The target is the ParE1/3/4 toxin from Falsiroseomonas, possibly one domain of it, and the binder is a 72-residue minibinder.

Target sequence: MTVPGYRLAPGAAEDLRAILAHTLRHFGTIQHDSHAALIHRAALLVAAEPDRIGSVDRRDIAEGLRAYPLWIAARRRGASPHILFYTREGDGIAILRILHAGMDPTQHLPS

Starting binder, the first reference: SEDERIRRRVESLKRRLERFRRSRNPEYREAAASLFDMLVRIERNIGKISHREARTMLGYVEKAIDQLEARA

Structure prediction before any mutation:
Amino acid sequence: MTVPGYRLAPGAAEDLRAILAHTLRHFGTIQHDSHAALIHRAALLVAAEPDRIGSVDRRDIAEGLRAYPLWIAARRRGASPHILFYTREGDGIAILRILHAGMDPTQHLPS
Amino acid sequence: SEDERIRRRVESLKRRLERFRRSRNPEYREAAASLFDMLVRIERNIGKISHREARTMLGYVEKAIDQLEARA
């Protein structure tokens, strides 16, 4: 019936491209593919259940904003220091940015 | 020191996770395993990652543990 999906907003699409280019350059194709698969898996998990365990309400940044760290979706290895920032959209979600844990998200998201 | 505060926070969060590592609920067991692995990673990398990165990661781990405790 309903198959929840996700959309990458332009900022998230650029973030994804940059993240995967960096992974490829520094770690090679196996790690690139693994990182891409982790991001896709995490995005599908939050699309299906936007408030799942590990998802944090970030209304302190913007109304309706949620954040989900990739390492919650990771198997024991292949952890990523990146965090999905998203909102509900229809029956799924829109991913607005994919930001490193060391970044200040208020500098990279609309308030 | 901030490094020592981070170590103490890691240990506190590990203790809170213990009951979920053996939960009958496979979703809770998987979440707890991932959270524990992240705590070990933070502990291993104290002094190698910025304090902001460590505090951000610990904050998300703590919120996830809060959520497990609330649902249990």

Every structure and outcome here is computed; the verdicts on binding express how good an interface is predicted to be, and no experiment stands behind them.

Problem: Ser34 sits on the binder's second helix and Arg71 near the end of its third. What does Ser34→Asn + Arg71→Lys do to the predicted interface?

Solution: The predicted effect is close to neutral, and the reference stays as it is. Ser34 packs against the target's Ile72 and hydrogen-bonds to the backbone of Ala74; Asn34 keeps both contacts and adds a bond to the backbone of Ile72. Lys71 still packs on the target's Ile53 but loses arginine's hydrogen bond to the backbone of Asp51. The gain and the loss may roughly cancel.

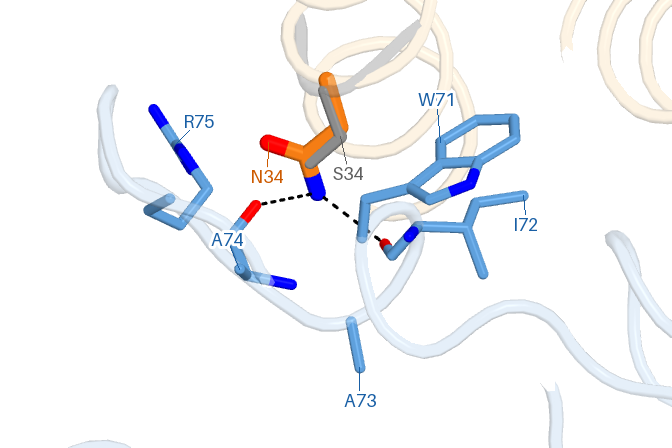
Ser34→Asn beside the target's Trp71, Ile72, Ala73, Ala74 and Arg75, with the old side chain in gray, the new one in orange and the target's residues in blue. Only one of the repeated predictions is pictured each time, with dashes for its possible hydrogen bonds; a bond that most other predictions lack is treated as absent in the text.

Problem: Met38 is on the binder's second helix, Tyr60 in the middle of the third. How does the design respond to Met38→His + Tyr60→Ala?

Solution: This is expected to hurt badly, so the reference is kept. Tyr60 packs against the target's Val56, Ala67, Pro69, Trp71 and Ile83 and hydrogen-bonds to Arg58. Ala60 makes only slight contact with Pro69, Trp71 and Ile72, probably because so small a side chain cannot fill the space. His38 still packs on Trp71, so the loss at 60 looks like the heavier one, though the round does not separate the two.

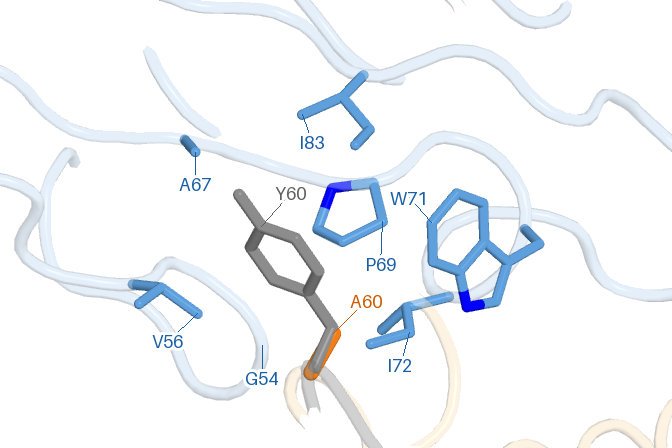
Tyr60→Ala beside the target's Gly54, Val56, Ala67, Pro69, Trp71, Ile72 and Ile83.

Problem: Glu53 and Thr56 lie one turn apart on the binder's third helix. What follows from Glu53→Asn + Thr56→Gln?

Solution: The predicted effect is strongly negative, and the reference does not change. Glu53 packs on the target's His100 and Ala101, while the shorter Asn53 only grazes Ala101 and Gly102. Gln56 keeps threonine's hydrogen bond to the backbone of Ala101 but no longer packs there. Nearby, the binder's Arg52 also loses its salt bridge with the target's Asp104. The damage is shared, and neither mutation can be blamed alone.

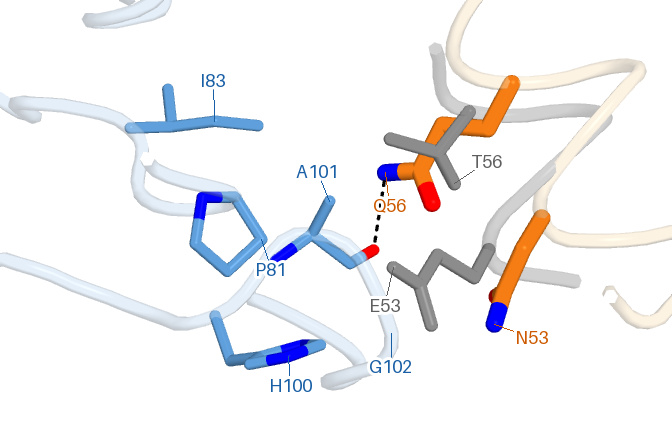
Thr56→Gln and Glu53→Asn beside the target's Pro81, Ile83, His100, Ala101 and Gly102.

Problem: Tyr28 is near the start of the binder's second helix. What is the result of Tyr28→His + Glu53→Asp?

Solution: Together they are expected to hurt, and the reference stands. Tyr28 packs on the target's Ile53, but His28 finds no steady partner. Asp53 keeps the negative charge of Glu53 yet touches His100 and Ala101 only lightly, which suggests that reach matters here as well as charge. Thr56 loses its hydrogen bond to the backbone of Ala101 too.

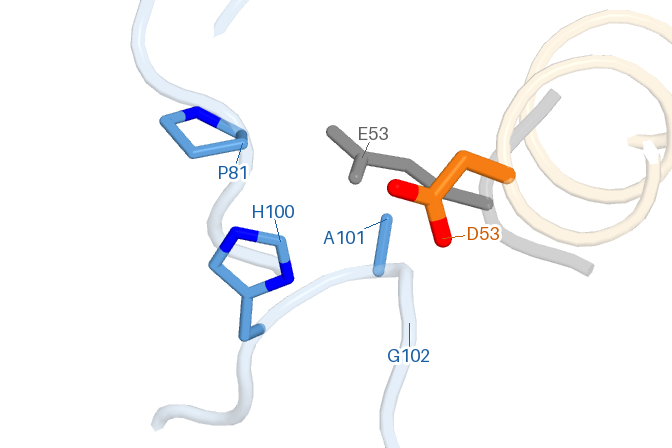
Glu53→Asp beside the target's Pro81, His100, Ala101 and Gly102.

Problem: Thr56 and Met57 are neighbors on the binder's third helix. Where does Thr56→Glu + Met57→Phe leave the design?

Solution: Far behind the reference, which is retained: the predicted effect is strongly negative. Phe57 packs on the same target residues as Met57, Pro81 and Ala101. Glu56 still packs on Ala101 but gives up threonine's hydrogen bond to its backbone, perhaps because a longer, charged side chain fits poorly there. The binder's Arg52 loses its contacts with the target's Asp104 as well.

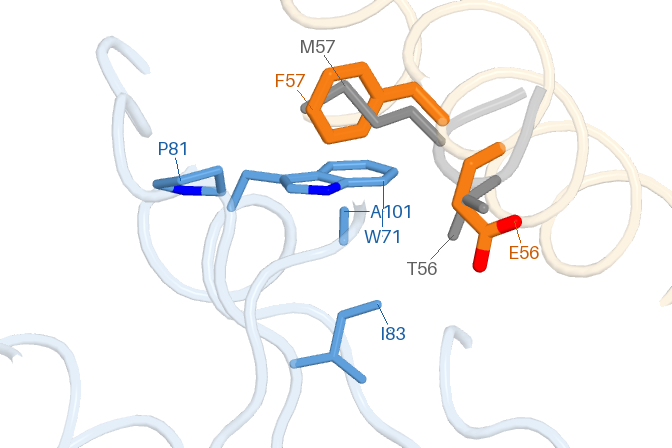
Met57→Phe and Thr56→Glu beside the target's Trp71, Pro81, Ile83 and Ala101.

Problem: Gln67 and Leu68 are adjacent, late in the binder's third helix. What does Gln67→Glu + Leu68→Val do?

Solution: It is expected to hurt a great deal, and the reference is unchanged. Gln67 hydrogen-bonds to the backbone of the target's Gly54 and Ser55; Glu67 merely brushes that loop. Val68 still packs on Ile53, as leucine does, though it is smaller and offers less greasy surface. The pair is not separated.

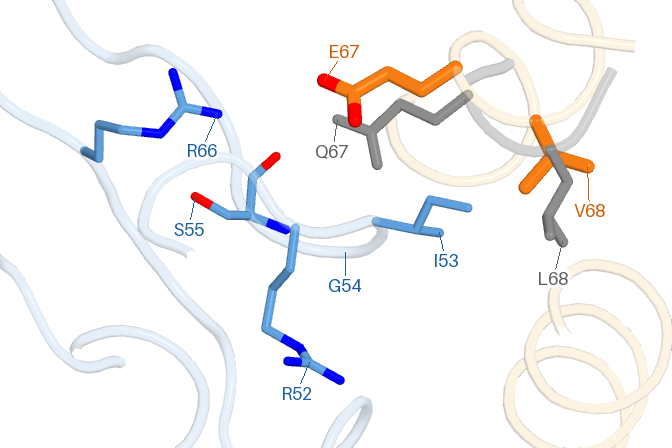
Gln67→Glu and Leu68→Val beside the target's Arg52, Ile53, Gly54, Ser55 and Arg66.

Problem: The same two positions take different side chains in Gln67→Arg + Leu68→Gln. How does this version compare?

Solution: Again the predicted effect is strongly negative, and the reference holds. Neither new side chain settles into a position the model is sure of, so the hydrogen bonds from Gln67 and the packing of Leu68 on the target's Ile53 both disappear. A likely reason is that polar Gln68 is a weak substitute for leucine against a greasy isoleucine.

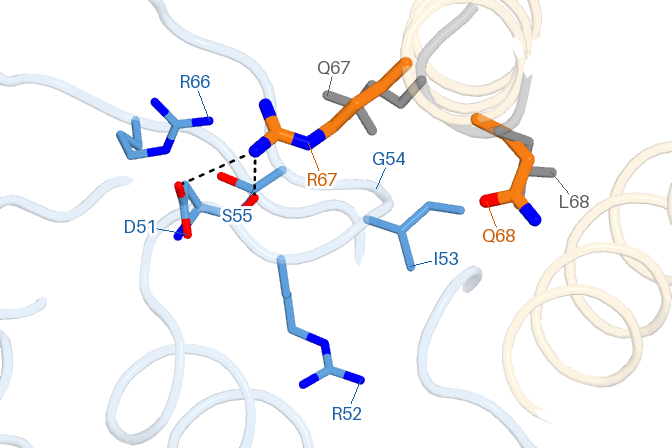
Gln67→Arg and Leu68→Gln beside the target's Asp51, Arg52, Ile53, Gly54, Ser55 and Arg66.

Problem: Ala31 is on the binder's second helix, and Glu53 is on the third. What comes of Ala31→Met + Glu53→Arg?

Solution: Almost no net change is predicted, so the reference remains. Ala31 hardly reaches the target's Ile53, whereas Met31 packs on Ile53, Ile72 and Arg75, as expected of a longer, greasy side chain. Arg53 keeps the packing on His100 but not on Ala101, and the binder's Arg52 no longer packs on Asp104. Gains on one helix seem to offset losses on the other.

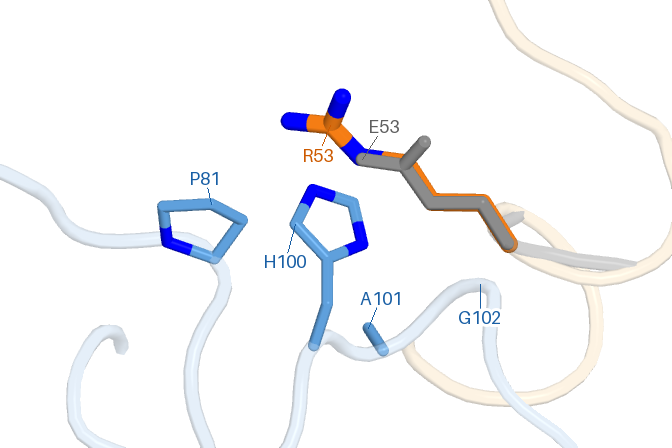
Glu53→Arg beside the target's Pro81, His100, Ala101 and Gly102.

Problem: Both mutations in Glu53→Gln + Leu68→Asn fall on the binder's third helix. What is their combined effect?

Solution: They are expected to hurt badly, and the reference is kept. Gln53 is about as long as glutamate but uncharged, and it has only faint contact with the target's His100 and Ala101. Asn68 still packs on Ile53, yet Gln67 beside it loses its hydrogen bonds to the backbone of Gly54 and Ser55. Asparagine is more polar than leucine, which may unsettle this end of the helix.

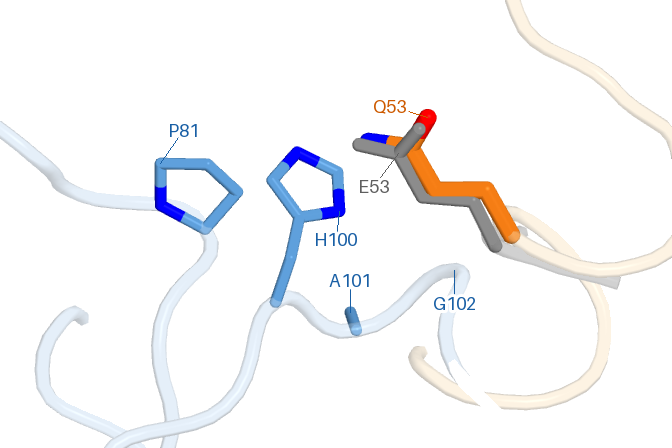
Glu53→Gln beside the target's Pro81, His100, Ala101 and Gly102.

Problem: Asp37 sits on the binder's second helix and has no steady partner on the target. What happens with Asp37→Trp + Arg71→Tyr?

Solution: The predicted effect is negative, and the reference stays. Trp37 gains packing on the target's Arg76. Tyr71 still packs on Ile53 but loses arginine's hydrogen bond to the backbone of Asp51. Lys71 loses that same bond in a round with almost no net change, so the contacts do not really explain this result.

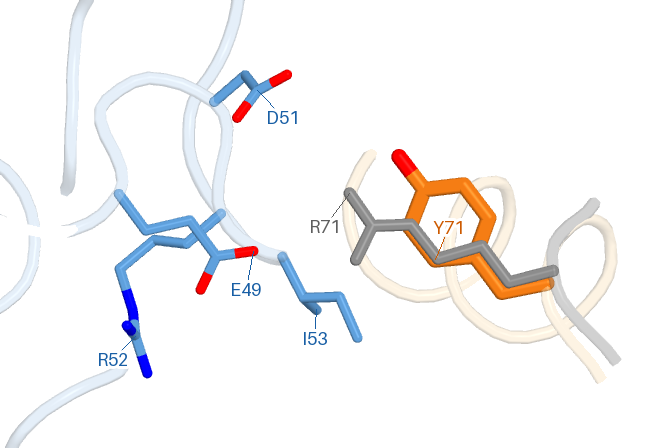
Arg71→Tyr beside the target's Glu49, Asp51, Arg52 and Ile53.

Problem: Ala31 and Arg41 are both on the binder's second helix. What does Ala31→Ile + Arg41→Tyr change?

Solution: It is expected to help, and this design becomes the new reference. Ile31 packs firmly on the target's Ile53, which alanine hardly reaches; a larger greasy side chain suits a greasy neighbor. Tyr41 has no steady contact, and Arg41 had little. Elsewhere, the binder's Glu27 and Asp37 gain salt bridges with the target's Arg52 and Arg75, while Arg52 on the binder loses its own with Asp104. The credit cannot be divided with certainty.

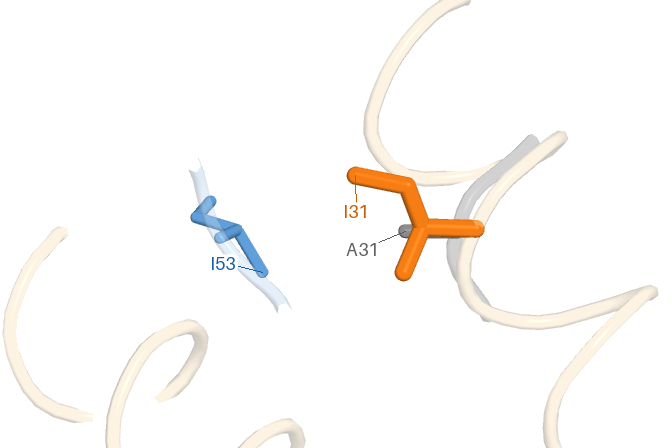
Ala31→Ile beside the target's Ile53.

Problem: Tyr60 and Lys63 are one turn apart on the binder's third helix. How does Tyr60→Trp + Lys63→Val fare against the new reference?

Solution: Much worse: the predicted effect is strongly negative, and nothing is carried forward. Trp60 packs on the same five target residues as tyrosine but loses the hydrogen bond to Arg58, perhaps because it is bulkier and lacks the hydroxyl. Val63 still packs on Val56, as lysine does. The binder's Arg52 also stops packing on Gly102 and Asp104.

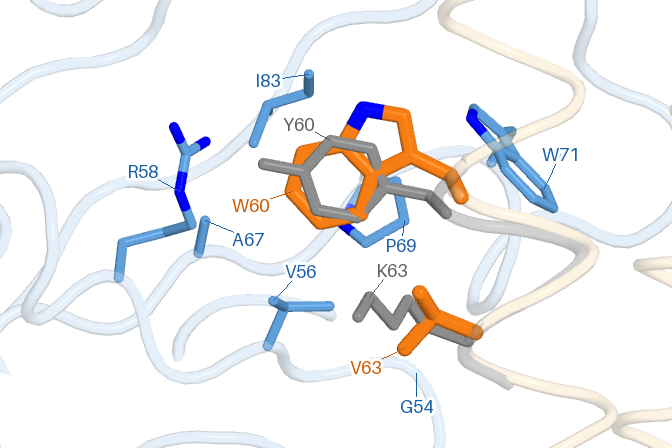
Tyr60→Trp and Lys63→Val beside the target's Gly54, Val56, Arg58, Ala67, Pro69, Trp71 and Ile83.

Problem: Val61 is in the middle of the binder's third helix, with Leu68 two turns further on. What does Val61→Ala + Leu68→Tyr do?

Solution: It is expected to hurt, so the reference stays. Val61 packs on the target's Trp71, and the smaller Ala61 has no steady contact. Tyr68 still packs on Ile53. Ser34 also loses one hydrogen bond, to the backbone of Ile72. The visible loss is at 61, but the round does not isolate it.

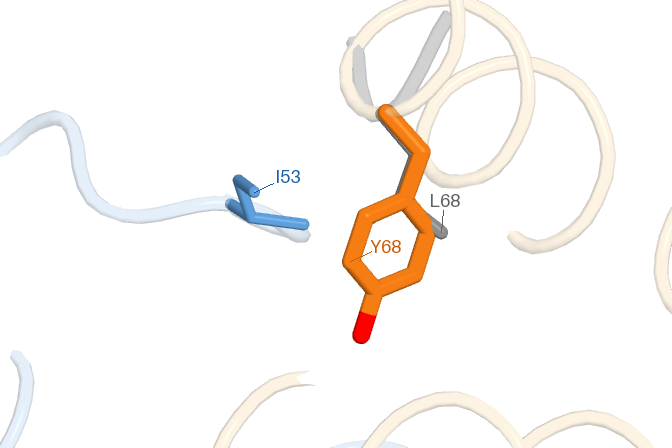
Leu68→Tyr beside the target's Ile53.

Problem: Ser34→Asn returns, now on the current reference and with a new partner: Ser34→Asn + Val61→Asn. What is the outcome?

Solution: The pair is expected to help, and it becomes the reference. Asn34 keeps serine's hydrogen bonds to the backbone of the target's Ile72 and Ala74 and now packs on both residues. Asn61 exchanges valine's packing on Trp71 for a hydrogen bond to it, something a polar side chain can offer and valine cannot. Ile31 also adds packing on Ile72. Asn34 made little difference in its earlier round, but the partner and background were different, so the credit stays shared.

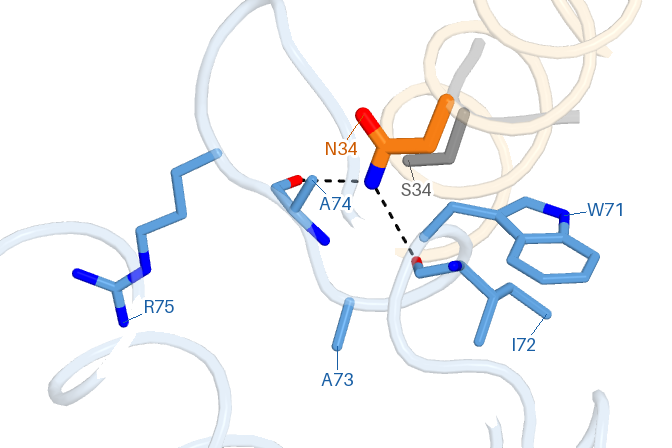
Ser34→Asn beside the target's Trp71, Ile72, Ala73, Ala74 and Arg75.

Problem: Met38 is on the binder's second helix, Arg52 at the start of the interface on the third. What does Met38→Trp + Arg52→Tyr bring?

Solution: Next to no change is predicted, and the reference is kept. Trp38 holds methionine's packing on the target's Trp71 and extends it to Ala79, Ser80 and Pro81, in line with its size. Tyr52 packs on Gly102 but no longer on Asp104, and Thr56 loses its hydrogen bond to the backbone of Ala101.

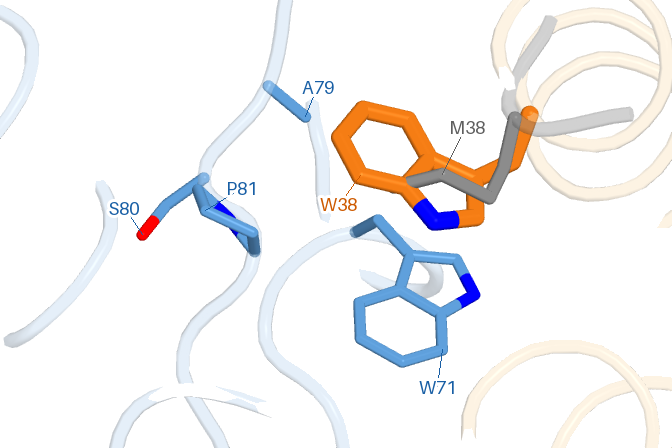
Met38→Trp beside the target's Trp71, Ala79, Ser80 and Pro81.

Problem: Glu30 and Asp37 are both on the binder's second helix. Does Glu30→Pro + Asp37→Glu matter?

Solution: Hardly, by the prediction, and the reference stands. Glu30 forms a salt bridge with the target's Arg41 that Pro30 cannot make, having no charge. Glu37, like Asp37, only skims Arg77. The binder's Glu27 loses its salt bridge with the target's Arg52 as well, so these charge pairs appear to add little here.

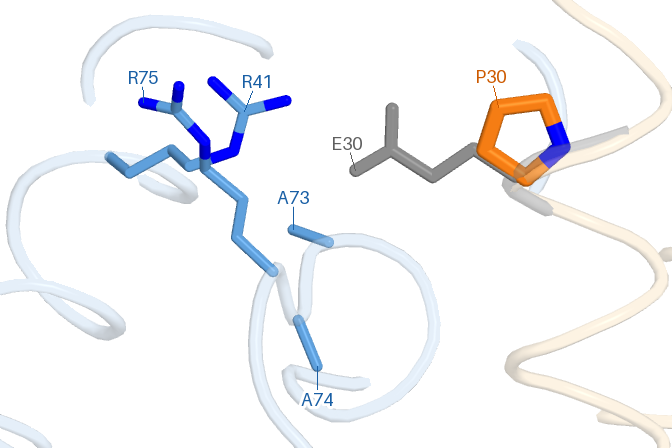
Glu30→Pro beside the target's Arg41, Ala73, Ala74 and Arg75.

Problem: Glu30→Gln + Gln67→Ile puts one mutation on each of the binder's two contacting helices. What is the effect?

Solution: The design is predicted to be about level with the reference, which does not change. Gln30 loses the salt bridge with the target's Arg41. Ile67 loses glutamine's hydrogen bonds to the backbone of Gly54 and Ser55 but still packs on Ile53, and that greasy contact may be enough to compensate.

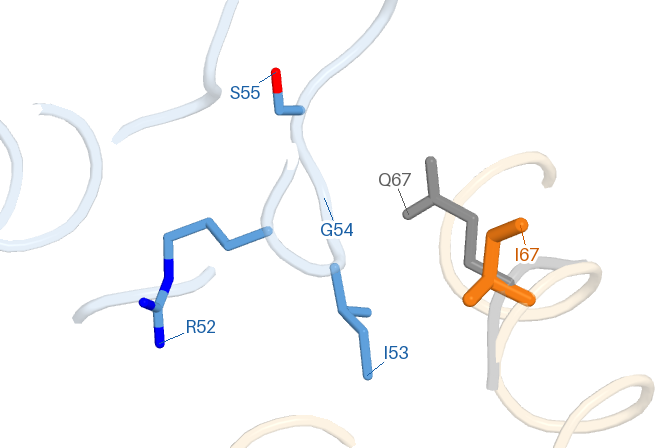
Gln67→Ile beside the target's Arg52, Ile53, Gly54 and Ser55.

Problem: Glu30→Gln appears again, this time with a change on the third helix: Glu30→Gln + Arg52→Leu. What does this pair do?

Solution: Little, according to the prediction, and the reference is retained. Gln30 again gives up the salt bridge with the target's Arg41. Leu52 has only light contact with Ala101 and Gly102, where arginine packs on Gly102 and Asp104. Contact at this edge seems to count for little.

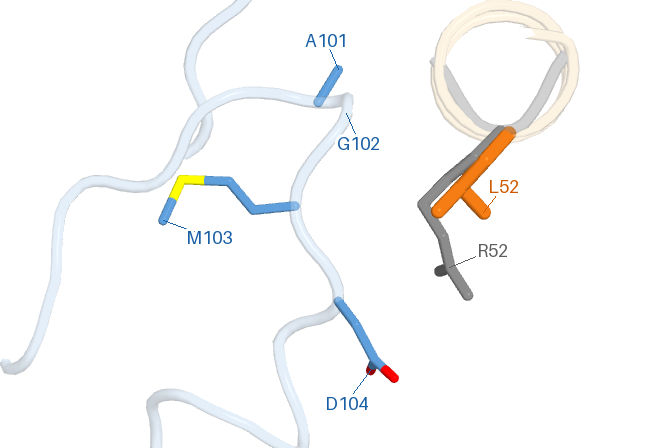
Arg52→Leu beside the target's Ala101, Gly102, Met103 and Asp104.

The best design overall is therefore the reference carrying Ala31→Ile, Arg41→Tyr, Ser34→Asn and Val61→Asn. It is predicted to be far better than the starting binder, with a confident modelled interface.

Final binder: SEDERIRRRVESLKRRLERFRRSRNPEYREIAANLFDMLVYIERNIGKISHREARTMLGYNEKAIDQLEARA

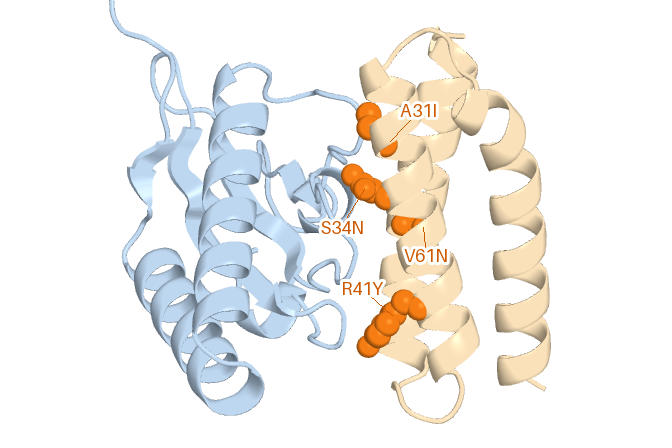
The whole final complex, with the target in pale blue, the binder in pale orange and the side chains that differ from the start as orange spheres.

What this target wants, as far as the predictions go, is a greasy, well-filled interface with a few well-placed polar contacts. On the binder's third helix, they favor keeping Tyr60, whose ring packs among the target's Val56, Ala67, Pro69, Trp71 and Ile83 while it hydrogen-bonds to Arg58; the rounds with alanine or tryptophan there both fall far behind. They also favor Leu68 against Ile53, since every round that replaces it loses, though always with a second mutation. Thr56 is best left small, beside Ala101. At 67, glutamine or greasy isoleucine is tolerated, while both rounds with a charged side chain do badly. At 53, glutamate is the safest choice: Asn, Asp and Gln all appear in losing rounds, and Arg in a neutral one. At 61, asparagine, bonding to Trp71, belongs to a winning pair, and alanine to a losing one.

On the second helix, position 31 favors a greasy side chain that reaches Ile53, and position 34 favors a small polar one that bonds to the backbone of Ile72 and Ala74. Charge pairs at the edges matter less: replacing Glu30 or Arg52 changes little in the rounds that test them. What to avoid is shrinking the side chains at the center, or putting charge at 56 or 67. Since mutations come in pairs throughout, each of these lessons is a lead to test singly.